The target is large ribosomal subunit protein bL21 from Syntrophobacter fumaroxidans: MYAVLKSGGRQYEVRPGQVVKVEKLLGEVGDKVTLDQVLLFSDGTDIQVGQPVLANIAVQGQIVEQGRHRKIVIFKHKRRKDYRKKQGHRQHYTAVRVEEIVTLGQ

The starting design is a helical minibinder of 74 residues: DYEQMLVQLFIQFFDQFDELKEMGMEKEMQELKEEFLNEFKEIRQEVEQLEDEQERQRLLKFIEQLDEAVRNAQ

The two are predicted to dock like this:
């Protein structure tokens, strides 16, 4: 069982029990969150693909960390080209523990 | 595992497609669609040769859904 969700313009494959780091979400550590931009869902047998979103599927989780991506000491200044990626490194992330993938319906 | 390969292709497609869209590169967006549709076609041909009928049908249905999602992307 897994889902592919879209959050903050990026896509993440997630499973129950997994912690996923997504683009910053509003909230504090301990808050429950529902991620409803589900693009794809598998129950282990059948797979559903959204057009573009599966409106009857949502991912429920809990915020476990609000942080920043950085192990930046490497690109101090001499490695500018090697860290070109670092332009997005100022981005904060929210770590969400995926608790359940829920189906809305019968 | 064909399922995971297809999932990764789906993720890669939309990641690149959305980036091209933000940059306004419409020609490259269409070229990307054609590129991934061709990859799906090749994988479909391999999946059609699987001996397990249930797995084959499951994956063919999945590929058809992915194909449609890529064709309809905007």
């Amino acid at each position: 069982m897994y889902a592919v969700l879209k959050s903050g313009g990026r896509q993440y494959e997630v499973r129950p029990g997994q912690v996923v780091k997504v683009e910053k979400l509003l909230g504090e550590v301990g808050d429950k969150v529902t991620l409803d931009q589900v693009l794809l869902f598998s129950d282990g047998t059948d797979i559903q693909v959204g057009q573009p979103v599966l409106a009857n599927i949502a991912v429920q989780g809990q915020i476990v960390e609000q942080g920043r991506h950085r192990k930046i000491v490497i690109f101090k200044h001499k490695r500018r080209k090697d860290y070109r990626k670092k332009q997005g490194h100022r981005q904060h992330y929210t770590a969400v523990r995926v608790e359940e993938i829920v189906t809305l319906g019968q | 595992d064909y399922e995971q390969m297809l999932v990764q292709l789906f993720i890669q497609f939309f990641d690149q497609f959305d980036e091209l869209k933000e940059m306004g590169m419409e020609k490259e967006m269409q070229e990307l669609k054609e590129e991934f549709l061709n990859e799906f076609k090749e994988i479909r041909q391999e999946v059609e040769q699987l001996e397990d009928e249930q797995e084959r049908q499951r994956l063919l249905k999945f590929i058809e859904q992915l194909d449609e999602a890529v064709r309809n992307a905007q």

The site lies across the target's strands and adjoining loops. Binder helix 1 meets the target's Y2, V4, L39 and L40 and its polar K6, Q11 and E13, while helix 3 runs along target I47, V49 and Q51. Every structure and binding effect here is computed, and none is a laboratory measurement. Each design is made from, and compared with, the best one so far, called the template.

What happens with F14Y, where the helix 1 phenylalanine only grazes target Q11?

Prediction: The substitution is helpful and enters the template. The tyrosine rests against Q11, perhaps because a ring with a hydroxyl suits this polar neighbour better.

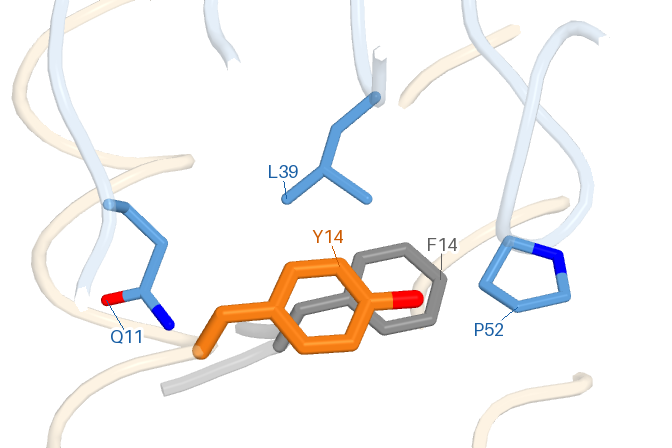
F14Y near target Q11, L39 and P52, with the old side chain gray, the new one orange and target residues blue. The close-ups each come from a single predicted structure, whose polar contacts are dashed; the text goes by what most predictions agree on, which may be fewer bonds.

What about Q12S, at a helix 1 glutamine with no lasting contact to the target?

Prediction: It is harmless but brings no gain, so the template keeps Q12. Serine makes no lasting contact either, which probably explains the indifference.

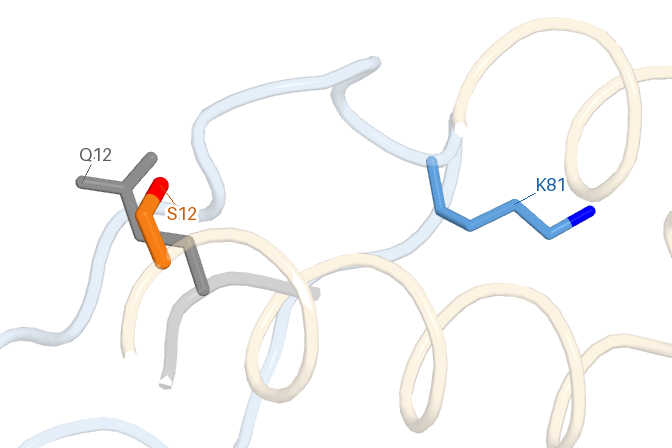
Q12S, shown with target K81.

How do Q4L and E68V fare together? In helix 1, Q4 hydrogen bonds to target E13, and in helix 3, E68 lies against target Q51.

Prediction: The pair is harmful and is dropped. Leucine has no stable partner, and valine hardly reaches Q51. The lost hydrogen bond is a plausible cause, although the two effects cannot be separated.

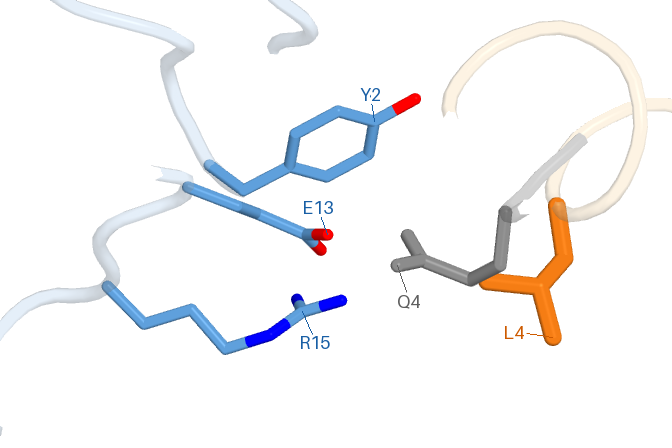
Q4L beside target Y2, E13 and R15.

What does E3D do? This helix 1 glutamate hydrogen bonds to target Y2 and nestles against both Y2 and I47.

Prediction: This is very harmful, and E3 stays. The binder can no longer be placed reliably on the target. Aspartate keeps the charge but is one methylene shorter, so the position seems to need glutamate's reach as well as its polar tip.

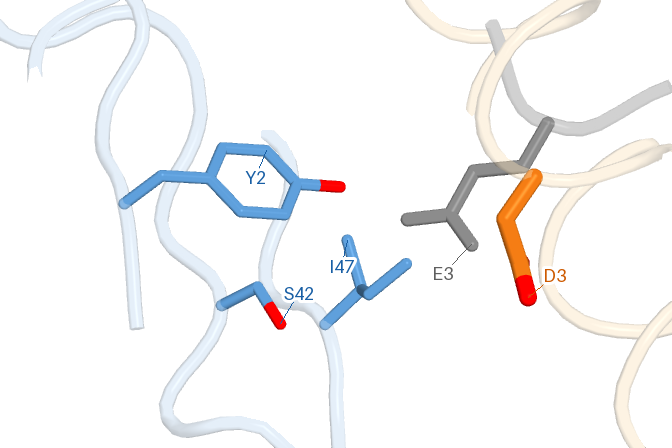
E3D near target Y2, S42 and I47.

And N72Y, where the helix 3 asparagine just brushes target Q51?

Prediction: The effect is neutral, leaving the template unchanged. The tyrosine finds no consistent contact, so its added surface apparently goes unused. Binder E68 gains a hydrogen bond to Q51, with no net benefit.

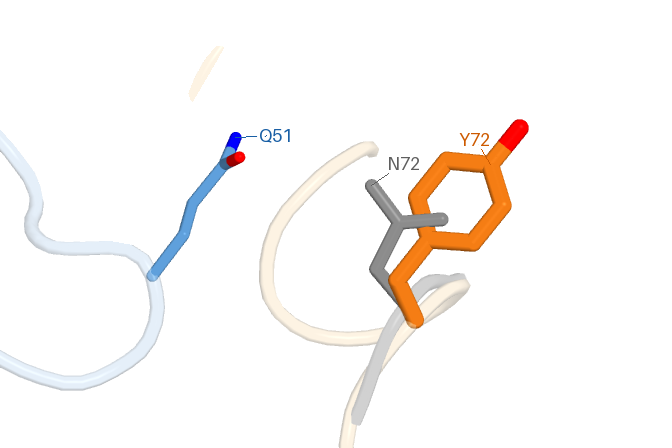
N72Y, shown with target Q51.

What follows from Q8K, which replaces a helix 1 glutamine hydrogen bonded to target E13?

Prediction: The substitution is harmless, though it is not adopted. One might expect a salt bridge to E13, but the lysine never settles on the target. The original hydrogen bond appears dispensable, perhaps because binder Q4 also engages E13.

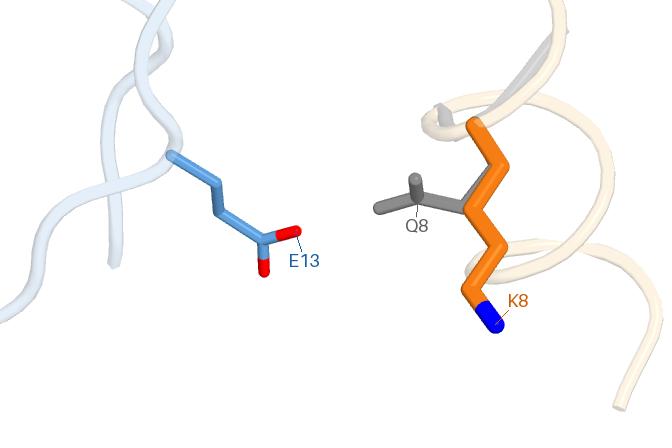
Q8K, shown with target E13.

What if D18V comes with F62L? In helix 1, D18 forms a salt bridge with target K6, while in helix 3, F62 sits on target L40, I47 and V49.

Prediction: Together they are very harmful, and neither is kept. No dependable binding arrangement emerges. Valine cannot form the salt bridge, and leucine offers the hydrophobic patch less surface, so either loss or both could be responsible.

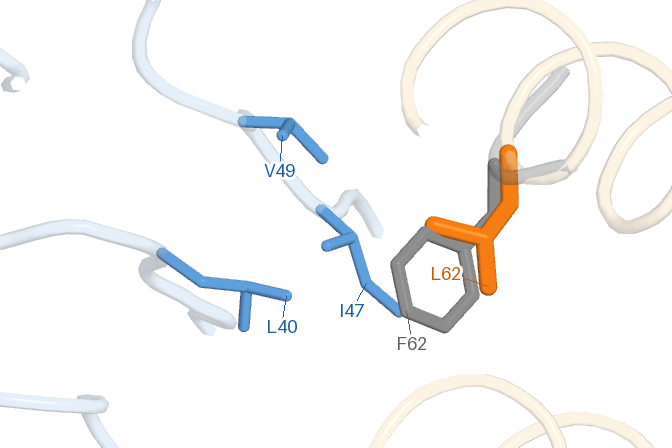
F62L beside target L40, I47 and V49.

How does the design respond to I11A, where the helix 1 isoleucine presses against target V4?

Prediction: The change is severely harmful, so I11 remains. The binder's position becomes uncertain. Alanine's methyl group is probably too small to fill the space against V4, which suggests that this hydrophobic contact anchors the helix.

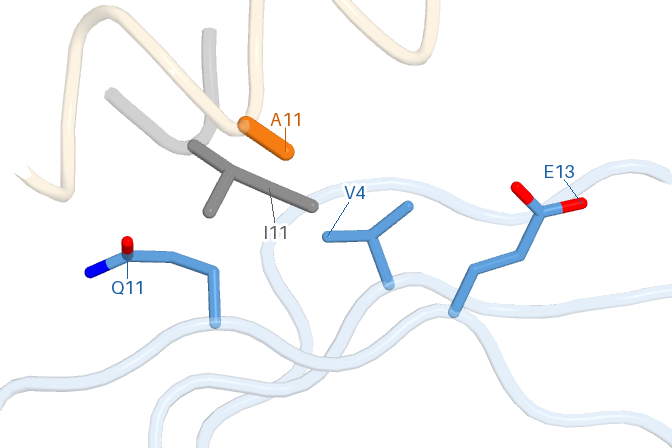
I11A near target V4, Q11 and E13.

What comes of pairing F10L with E68L? In helix 1, F10 touches target L39, L40 and V49, and in helix 3, E68 lies against target Q51.

Prediction: The pair is helpful, and both join the template. L10 contacts just L40, and L68 keeps the contact with Q51. Binder Q65 and A69 gain backbone hydrogen bonds to Q51. A smaller residue at position 10 may let helix 3 settle against that loop, but neither substitution can take the credit alone.

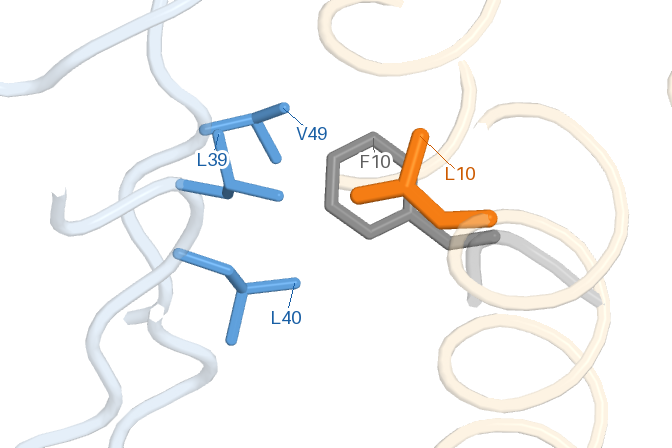
F10L beside target L39, L40 and V49.

What does D15E change, given that this helix 1 aspartate now only skims target Q11?

Prediction: It is harmless, without earning a place in the template. Glutamate also only skims Q11, so the extra length seems to add nothing useful.

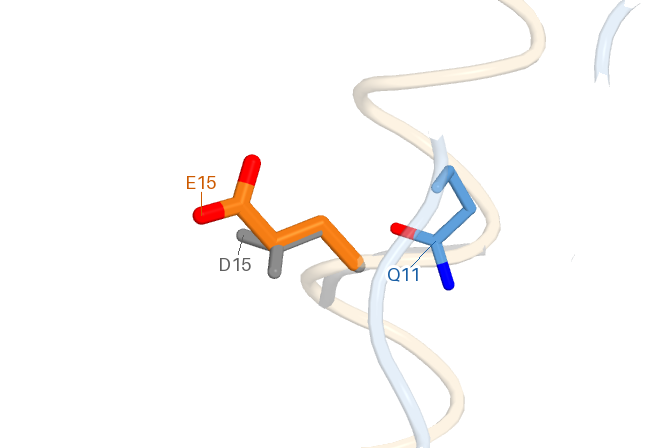
D15E, shown with target Q11.

What about E3K with D15S, both in helix 1? E3 still hydrogen bonds to target Y2 and touches Y2 and I47, while D15 sits at the fringe of target Q11.

Prediction: This combination is very harmful and is set aside. The complex has no reliable geometry from which to read contacts. The earlier sensitivity of position 3 makes its charge reversal the likelier cause, though D15S may contribute.

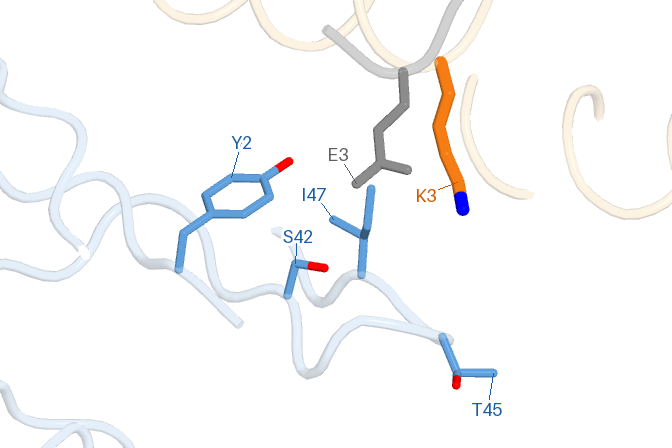
E3K near target Y2, S42, T45 and I47.

How do Q8V and Y14R behave together in helix 1? Q8 hydrogen bonds to target E13, and Y14 now leans on target Q11 and L39.

Prediction: They are harmful, and the template stands. Valine loses touch with E13. Arginine retains the Q11 and L39 contacts but brings its positive charge close to target K6. Since Q8K gives up the same hydrogen bond without cost, repulsion is a reasonable suspect, though valine's poor fit to helices could also matter.

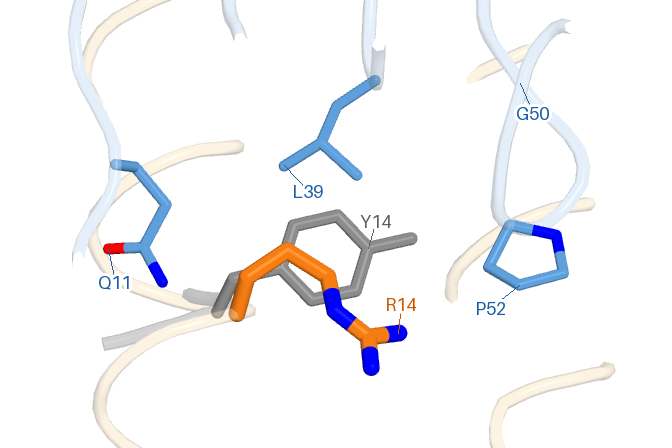
Y14R beside target Q11, L39, G50 and P52.

What happens with E35K, at a helix 2 glutamate that has no lasting contact with the target?

Prediction: The substitution is very helpful and is carried forward. Lysine has no lasting target contact either, so the contacts do not explain the gain. An effect on the binder's own fold or overall charge is possible, but that is conjecture.

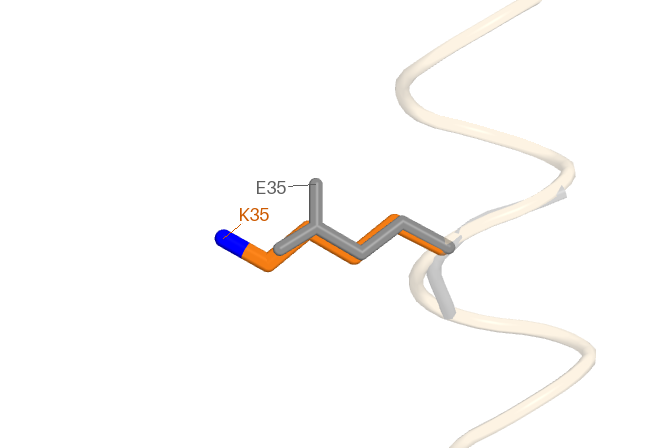
E35K, with no target residue near enough to draw.

And L68Q, where the helix 3 leucine rests on target Q51?

Prediction: This one is neutral, and the template retains L68. Glutamine makes only glancing contact with Q51, which suggests that close side chain packing here matters little.

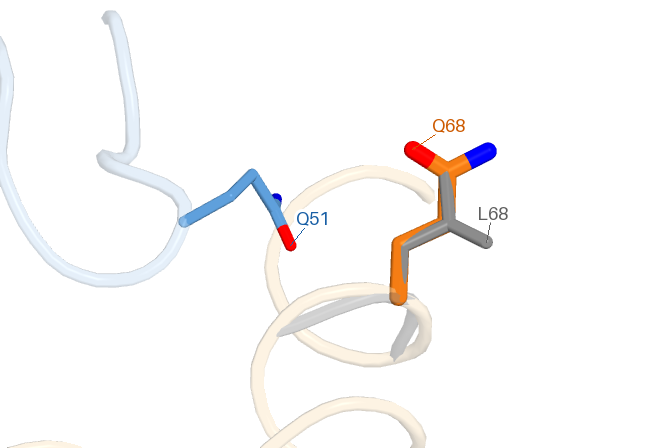
L68Q near target Q51, with the old binder superimposed on the new pose.

What results from E3F with V7I? Both original helix 1 residues lie against target Y2, and E3 also hydrogen bonds to it and touches target I47.

Prediction: The pair is strongly harmful and is discarded. Phenylalanine keeps I47 but loses Y2, while isoleucine still contacts Y2. Binder R58 gains a hydrogen bond to the backbone of target T45, which does not compensate. Losing the link from E3 to Y2 would fit the other position 3 designs, but V7I is not tested alone.

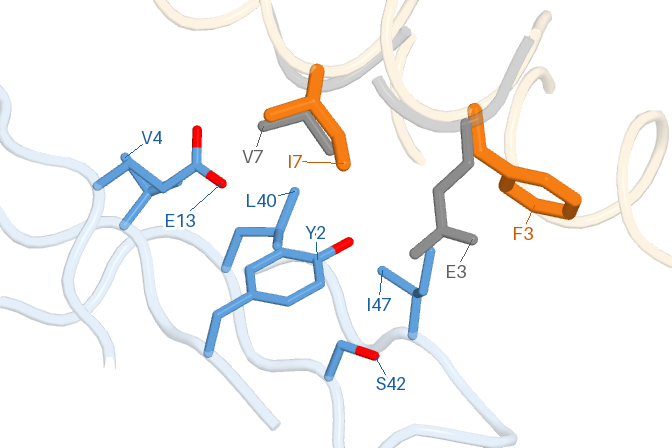
V7I and E3F among target Y2, V4, E13, L40, S42 and I47.

What does A69W do, at a helix 3 alanine that makes a backbone hydrogen bond to target Q51?

Prediction: It is very harmful, so alanine stays. Tryptophan lies against Q51 and hydrogen bonds to the backbone of target G50, but the original bond disappears. Its bulk probably disturbs the close fit of helix and loop, at a cost the new contacts cannot repay.

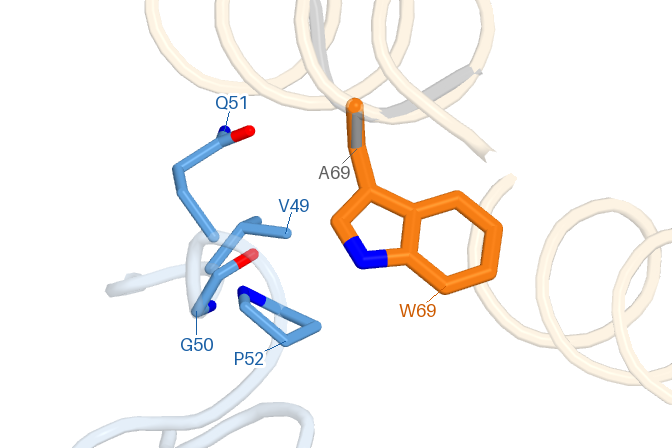
A69W near target V49, G50, Q51 and P52, with the old binder superimposed on the new pose.

How does L10H fare, where the helix 1 leucine contacts target L40?

Prediction: Histidine is very harmful here and is not kept. It touches target L39 instead of L40, and binder Y14 loses its own contact with L39. A polar ring likely suits this hydrophobic patch less well than either leucine or phenylalanine.

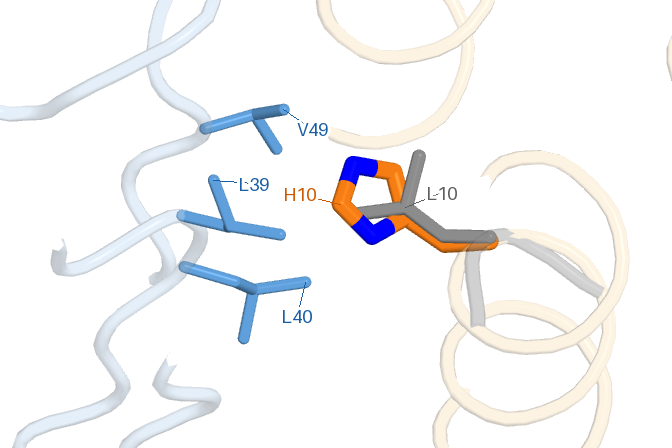
L10H beside target L39, L40 and V49.

What about R58V, where the helix 3 arginine lightly brushes target T45 and I47?

Prediction: The change is harmless, and the template stays as it is. Valine only grazes T45, consistent with a peripheral position that contributes little.

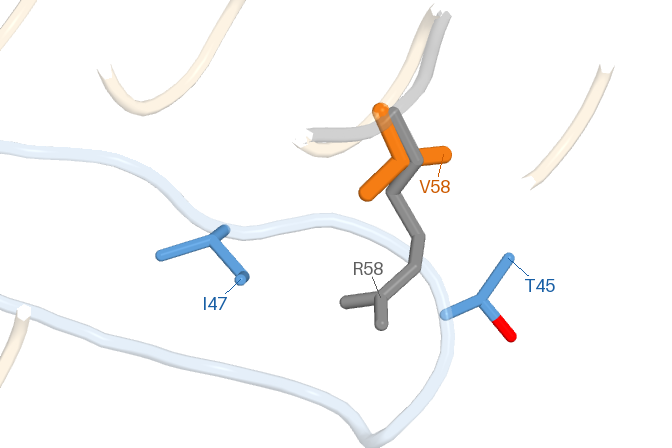
R58V near target T45 and I47.

The best design overall carries F10L, F14Y, E35K and E68L. It is predicted to be far better than the start, and its interface is modelled with confidence.

Its sequence is: DYEQMLVQLLIQFYDQFDELKEMGMEKEMQELKEKFLNEFKEIRQEVEQLEDEQERQRLLKFIEQLDLAVRNAQ

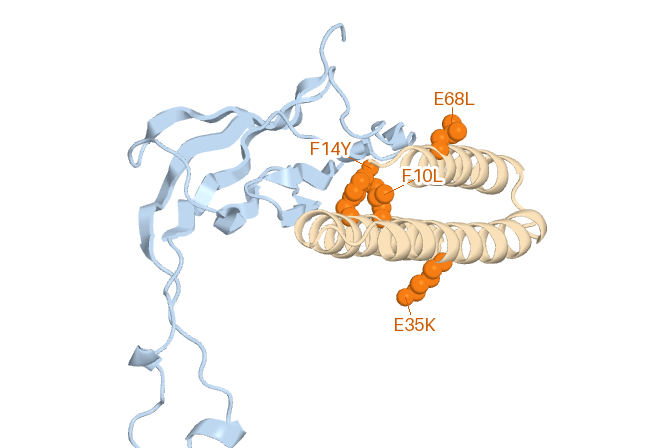
The whole final complex, with the target pale blue, the binder pale orange and side chains that differ from the start as orange spheres.

What, then, does this target want? In binder helix 1, the predictions favor glutamate at position 3 to reach target Y2, a substantial hydrophobic side chain at 11 against target V4, a nonpolar one such as leucine at 10 against target L40, and tyrosine at 14 beside target Q11 and L39. In helix 3, they favor a small residue at 69, next to the target's Q51 loop.

They also support keeping binder Q4 for its hydrogen bond to target E13, D18 for its salt bridge to target K6, and aromatic F62 over target L40, I47 and V49, although that evidence comes from paired substitutions. Binder V7, Q65 and L66 also line the interface, but their individual importance is untested. Away from the interface, lysine is favored at 35, for reasons that remain unclear.

Binder positions 8, 12, 15, 58, 68 and 72 each tolerate the single substitution tried. The predictions argue against shortening E3 or I11, putting a polar ring at 10 or crowding 69, and, more tentatively, against placing a positive charge beside target K6.